Engineer: What surface does this nanobody cover on its target, a DUF1508 domain-containing protein from Oceanospirillales?

The target is: MPFTFEISPAEQGLQHFRLLDGQGNTLILGGEYETKELTESVIQKVRVGSMMSQFIAKCATPDGGMFFVIKDESGTVLAKSELFENEMDFNNTLHKVRESACIAQISYS

The starting binder is: QVQLQESGGGLVQPGGSLRLSCAASGTIPKLDNAGWYRQAPGKERELVASINGDGSTNYAESVEGRFTISRDNVKNTLYLQMNSLKPEDTAMYYCRDLLWYSWGQGTQVTVSS

The two are predicted to dock like this:
């Protein structure tokens, strides 16, 4: 199955999105937005940001966890990965996102 | 990871004003997408106001014109200015980070004559 951005309902009539791999695993998770149209506009920024290393920040937690975020040009965080405990899984997921987010199609559920 | 702490609730007379604050801390304490929710006894929690990364805001119809959401990116703090308070505004008010899906513990607002 191809990688997809899935837009789906969140609480209180908001919408959210996530990037899924071909097995349905969530690679990155977005925020919650008032409309599907706003959610789609954020996805377009994520597609662009995923291709540009300056829009990707690698972060660590105090207990040694790792995650990454994708930002827009103003520094607003648009999406985040899960928490990883090892560098190999972190790097593999980041690589998949950078290769696939720019071409992933949008689906609605 | 984001941790949220609300303050500023209290008892106020109808027509009065309160300003709620929500301080964010943690690994990325920015409140780029955030909102205020409220829950009155016996009711479902409802979205009161939200602010997006580009600064655009949204308000529930029942509070529009009376409440103002804002944020201070230097202090990583979200605000809700509540003016012209009515008894029906009585509720527990919660701050939420809409990117990390985190909730604060809430602050009570009571509007009573």
């Amino acid at each position: 199955m191809p990688f997809t951005f899935e837009i789906s309902p969140a609480e209180q009539g908001l919408q959210h999105f996530r990037l899924l791999d071909g097995q349905g695993n969530t690679l990155i998770l977005g925020g919650e937005y008032e409309t599907k149209e706003l959610t789609e506009s954020v996805i377009q920024k994520v597609r662009v940001g995923s291709m540009m290393s300056q829009f990707i920040a690698k972060c660590a937690t105090p207990d040694g966890g790792m995650f990454f975020v994708i930002k827009d040009e103003s520094g607003t965080v648009l999406a985040k990965s899960e928490l990883f405990e090892n560098e190999m899984d972190f790097n593999n997921t980041l690589h998949k996102v950078r290769e696939s987010a720019c071409i992933a199609q949008i689906s609605y559920s | 990871q984001v941790q949220l702490q609300e303050s500023g609730g209290g008892l106020v007379q109808p027509g009065g004003s309160l300003r709620l604050s929500c301080a964010a801390s943690g690994t990325i304490p920015k409140l780029d997408n955030a909102g205020w929710y409220r829950q009155a006894p016996g009711k479902e929690r409802e979205l009161v106001a939200s602010i997006n990364g580009d600064g655009s805001t949204n308000y529930a119809e029942s509070v529009e014109g009376r409440f103002t959401i804002s944020r201070d990116n230097v202090k990583n703090t979200l605000y809700l200015q509540m003016n012209s308070l009515k008894p029906e505004d009585t509720a527990m008010y919660y701050c939420r980070d809409l990117l990390w899906y985190s909730w604060g513990q809430g602050t009570q607002v009571t509007v009573s004559s």

Analyst: It lies across several strands and their neighboring loops. The target offers acidic side chains at E11, E32 and E34, exposed backbone for hydrogen bonding, and a hydrophobic patch at C59, F67 and V69. Numbering runs sequentially along each chain, without an antibody scheme. All structures and outcomes here come from computation, not from measurement. Each variant is built on the best design so far, the template.

Engineer: In the binder's CDR3, L98 rests against target E32, and their backbones share a hydrogen bond. What is the net effect of L98→R?

Analyst: A large predicted gain in binding, so this becomes the template. R98 keeps those contacts, reaches target L14 and forms a salt bridge with E34. Binder N33, S50 and Y101 also gain hydrogen bonds. A long, positive side chain probably suits this acidic stretch.

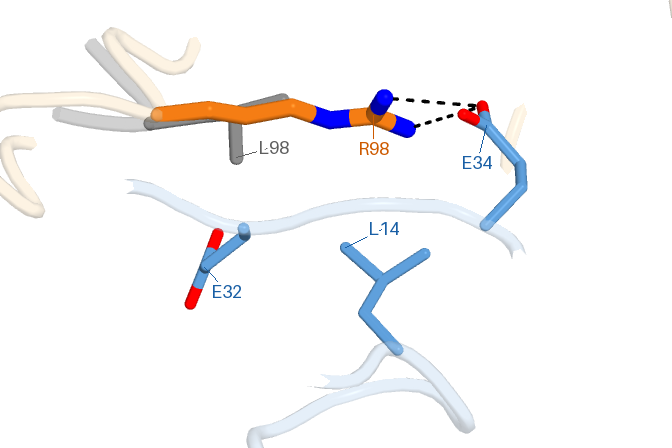
L98→R beside target L14, E32 and E34, with the old side chain gray, the new one orange and target residues blue. Only one of the repeated predictions is pictured each time, with dashes for its possible hydrogen bonds; only those that persist from model to model count as bonds in the text.

Engineer: Binder N58, in CDR2, now only grazes target E34. Does N58→H make the binder stick better?

Analyst: No, predicted binding stays roughly where it was, and the template keeps N58. Histidine settles against E34, but contacts elsewhere slip, including the salt bridge from binder R96 to target E11. The changes may offset each other.

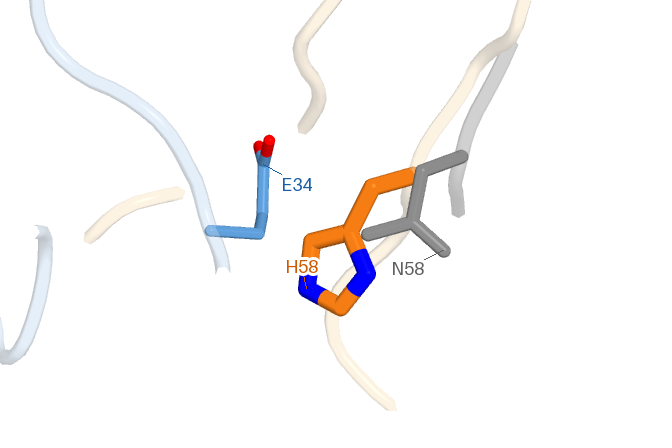
N58→H beside target E34.

Engineer: Binder N33 in CDR1 hydrogen-bonds to the backbone of target E32, and S50 in CDR2 to target E34. Does combining N33→G with S50→T undermine the template?

Analyst: Yes, severely in the prediction, and both are dropped. No reliable bound arrangement emerges. Glycine removes a bonding side chain and threonine may crowd its neighbors, but neither replacement can be singled out.

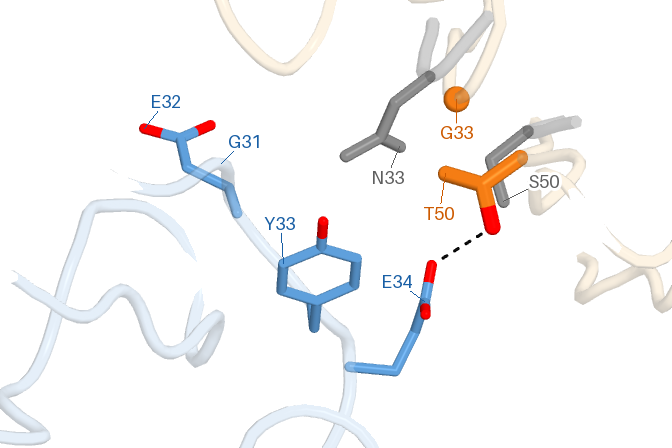
N33→G and S50→T near target G31, E32, Y33 and E34.

Engineer: Binder Y101, in CDR3, lies against target H16, L29, G31 and E32, hydrogen-bonding to H16 and the backbone of G30 and G31. Does the Y101→H variant bind more tightly or more loosely?

Analyst: More loosely, by the prediction, so tyrosine stays. Histidine contacts only target E32, with a hydrogen bond, while binder R98 and L99 each lose a backbone bond. The smaller ring probably cannot span the site that tyrosine and its hydroxyl fill.

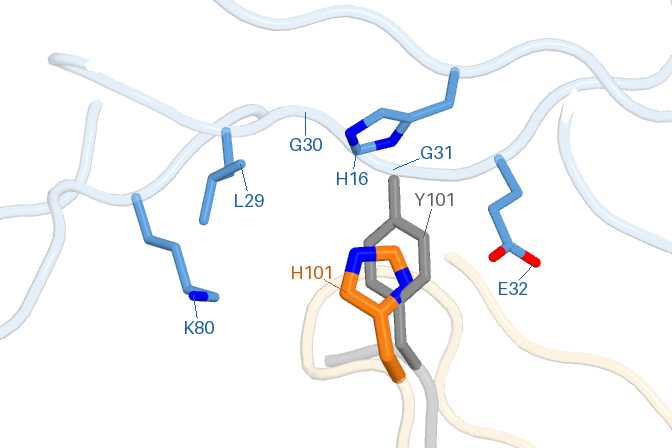
Y101→H among target H16, L29, G30, G31, E32 and K80.

Engineer: Next door, binder W100 leans on target F67 and K80. What does W100→F do to binding overall?

Analyst: It gives a predicted gain and joins the template. Phenylalanine keeps both partners. Elsewhere, binder D32 regains a bond to the backbone of target V77, while binder R96 loses target E11, among other shifts. A compact aromatic ring may seat more easily, though the contacts do not clearly explain the gain.

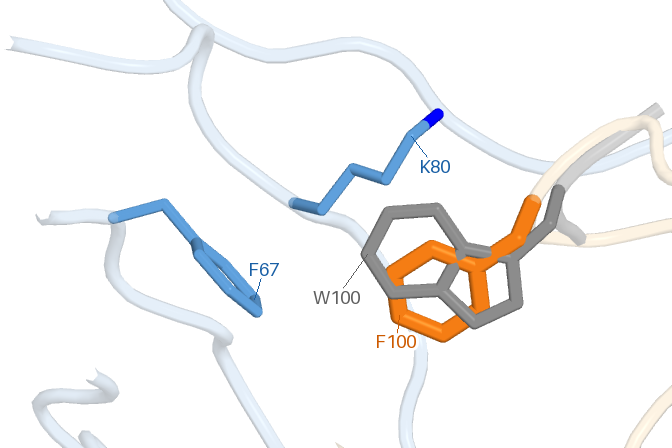
W100→F beside target F67 and K80.

Engineer: Binder R96, in CDR3, still forms a salt bridge with target E32. Does R96→H improve the grip?

Analyst: No, computed binding worsens, and R96 stays. Histidine makes a hydrogen bond to E32 in place of the bridge, and binder R98 loses a bond to that residue's backbone. Being shorter and mostly neutral, histidine is probably a poorer partner for glutamate.

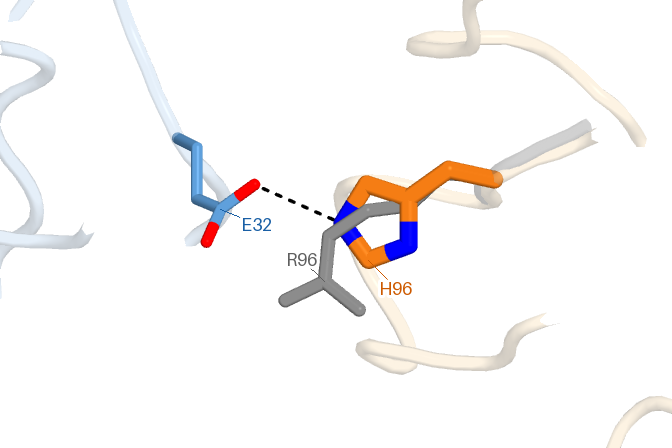
R96→H beside target E32.

Engineer: Binder R98 touches target L14 and E32, bonds to the E32 backbone and pairs with the charge of E34. Does R98→V undercut what the template does well?

Analyst: Yes, the predicted loss is large, so arginine remains. The variant has no dependable placement on the target. Losing the charge is unlikely to be the whole cause, since the starting leucine is accommodated here. Valine's short, beta-branched shape may also fit poorly.

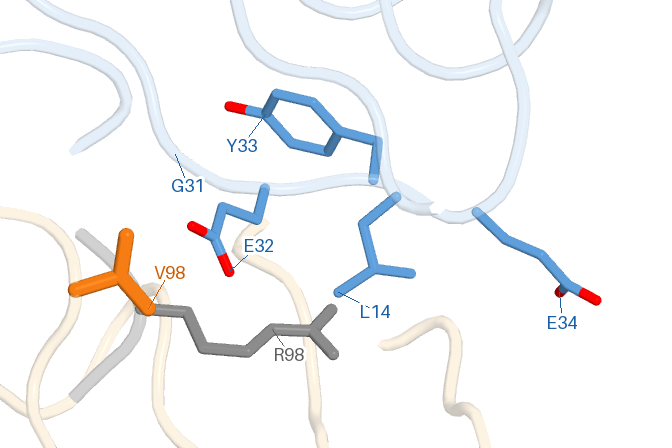
R98→V near target L14, G31, E32, Y33 and E34.

Engineer: In CDR3, binder L99 sits against target V77, and its backbone bonds to target K80. Is binding tighter or looser with L99→D?

Analyst: It is predicted to be looser, and leucine stays. Aspartate only brushes target G30, G31, Y33, V77 and K80, and binder D32 and R98 each lose a hydrogen bond. A carboxylate probably pays to shed water here without replacing leucine's hydrophobic contact.

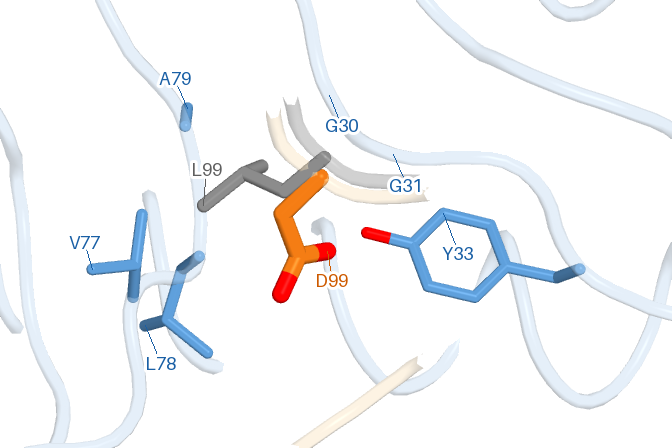
L99→D among target G30, G31, Y33, V77, L78 and A79.

Engineer: Binder F100 contacts target F67 and K80. What is the net result of F100→L?

Analyst: A loss in modelled binding, so F100 is retained. Leucine touches K80 but no longer F67, and binder I28 loses target C59 and V69. The aromatic ring seems to help hold CDR1 on the hydrophobic patch too.

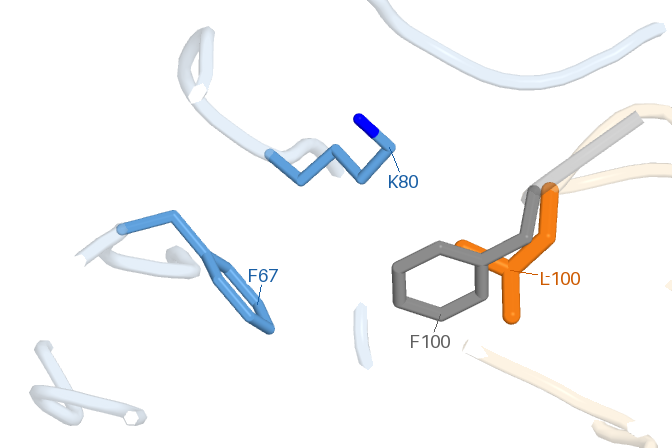
F100→L beside target F67 and K80.

Engineer: Binder D32, in CDR1, touches target T76 and bonds to the V77 backbone, while binder F100 meets target F67 and K80. Do D32→Q and F100→W together help it stick?

Analyst: No, they weaken predicted binding, and neither is kept. Both positions hold their contacts and glutamine adds packing against V77, but binder I28 again loses target C59 and V69. Tryptophan's earlier showing suggests it contributes to the loss, while glutamine's own effect is unresolved.

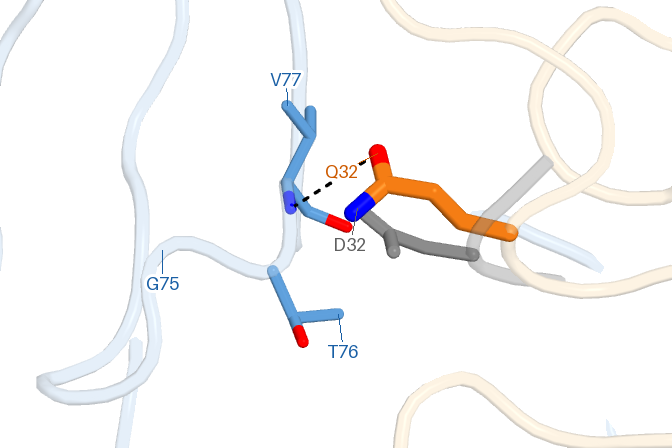
D32→Q beside target G75, T76 and V77.

Engineer: Back at binder R96, with its salt bridge to target E32, does R96→P compromise the template?

Analyst: Yes, it is predicted to be far worse and is discarded. No trustworthy complex emerges. Proline removes the charge and a backbone amide hydrogen, and its rigid ring may distort the base of CDR3.

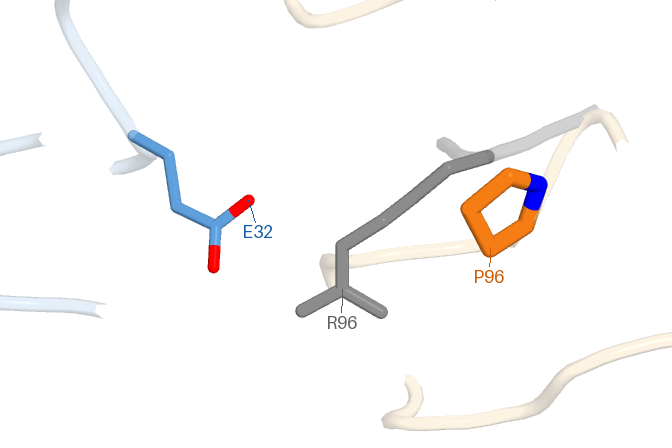
R96→P beside target E32, with the variant overlaid on the template's pose.

Engineer: Binder N52, in CDR2, makes only glancing contact with target E34 and L38. Does the N52→F variant hold on more tightly or more loosely?

Analyst: More tightly, as computed, and it becomes the template. The ring nestles against target Y33 and the helix residues L38 and V42. It probably buries hydrophobic surface that the small, polar asparagine leaves unused.

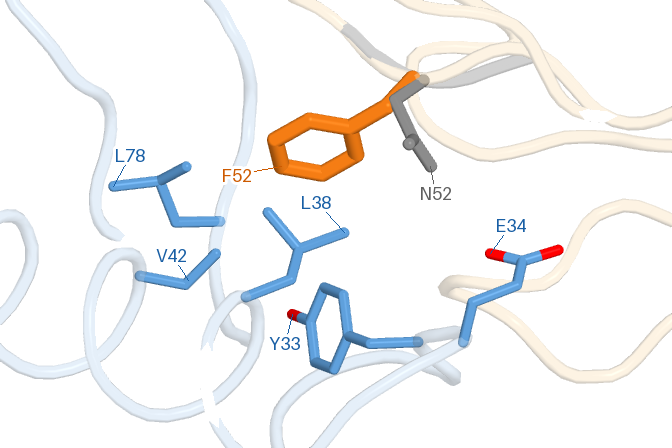
N52→F among target Y33, E34, L38, V42 and L78.

Engineer: Binder F52 now covers those residues, while binder L99 touches target V77 and bonds through its backbone to K80. What is the combined effect of F52→L and L99→P?

Analyst: A large predicted loss in binding, so the template stands. The placement is too uncertain to read contacts from. Leucine may cover the helix less well and proline may disrupt the CDR3 backbone, but their shares cannot be separated.

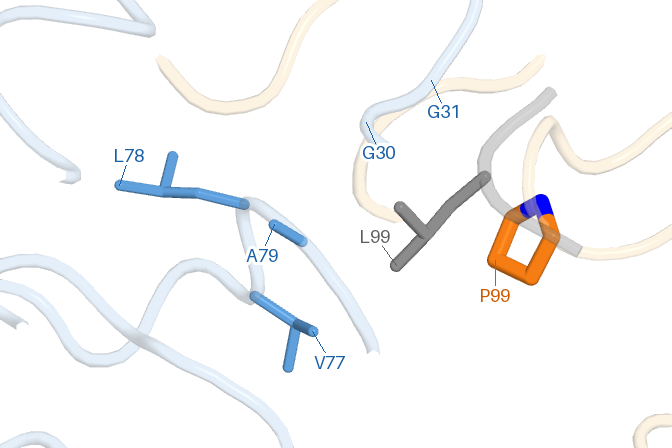
L99→P near target G30, G31, V77, L78 and A79, with the variant overlaid on the template's pose.

Engineer: Binder K30, in CDR1, rests on target V77, and S56, in CDR2, has no consistent target contact. Do K30→S and S56→I make the binder stick better?

Analyst: Yes, predicted binding improves, and both enter the template. Yet S30 only skims target V77, and I56 scarcely reaches target L38. Such light contacts do not explain the gain, and neither replacement can take the credit alone.

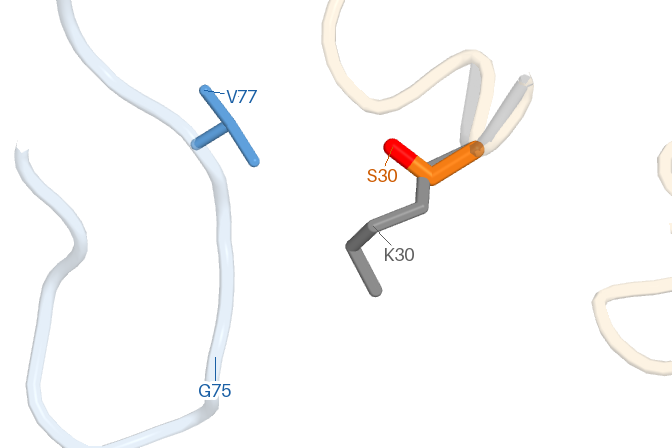
K30→S beside target G75 and V77.

Engineer: Binder L99 now fits against target V77 and A79, keeping its backbone bond to K80. Does L99→W undermine that?

Analyst: Yes, expected binding falls sharply, and leucine is kept. No convincing bound arrangement appears. Tryptophan is probably too bulky, which, alongside the aspartate result, suggests a site for a medium-sized hydrophobic side chain.

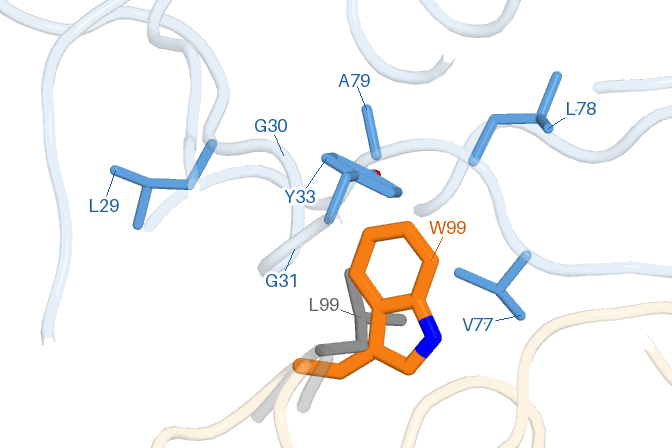
L99→W among target L29, G30, G31, Y33, V77, L78 and A79.

Engineer: Binder R96 still pairs with target E32. Does R96→K tighten or loosen binding?

Analyst: Neither. It is predicted to bind about as well, and the template keeps arginine. Lysine preserves the salt bridge. Set beside histidine and proline, this suggests that a positive charge with enough reach is what matters here.

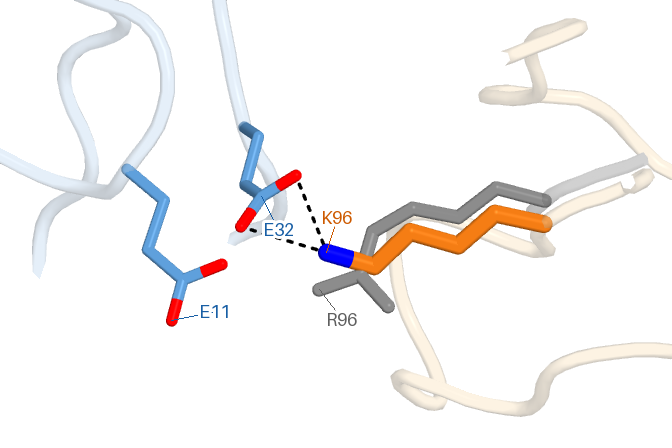
R96→K beside target E11 and E32.

Engineer: Which design comes out best overall?

Analyst: The one carrying K30→S, N52→F, S56→I, L98→R and W100→F. It is predicted to bind far better than the starting design, and its interface is modelled with confidence.

Its sequence is: QVQLQESGGGLVQPGGSLRLSCAASGTIPSLDNAGWYRQAPGKERELVASIFGDGITNYAESVEGRFTISRDNVKNTLYLQMNSLKPEDTAMYYCRDRLFYSWGQGTQVTVSS

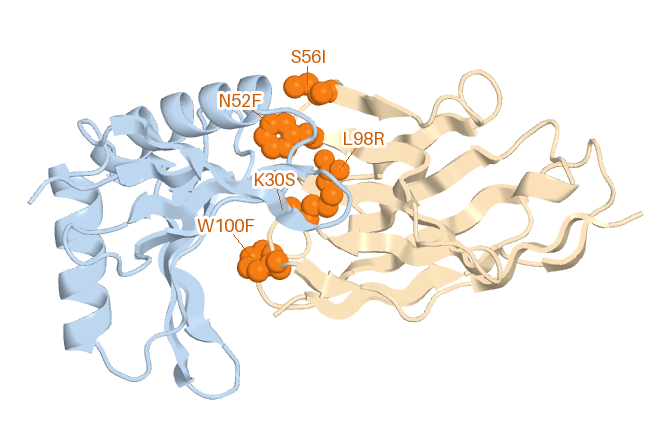
The whole final complex, with the target pale blue, the binder pale orange and side chains that differ from the start as orange spheres.

Engineer: What does this target want from a binder?

Analyst: The predictions favor an interface centered on CDR3, with long, positive side chains facing the target's glutamates: arginine or lysine at binder position 96 for E32, and arginine at 98 for E34. They favor leucine at 99 against target V77 and A79, phenylalanine at 100 against F67 and K80, and tyrosine at 101 reaching H16 and the G30 backbone.

Around that core, they favor phenylalanine at binder position 52, covering target Y33, L38 and V42. The best design also keeps binder I28 on the hydrophobic patch and the hydrogen bonds from D32, N33 and S50, while S30 and I56 are supported only as a pair.

They disfavor histidine or proline at 96, valine at 98, a negative charge or great bulk at 99, leucine or tryptophan at 100, and histidine at 101. The combinations of N33→G with S50→T and of F52→L with L99→P are also predicted to be costly.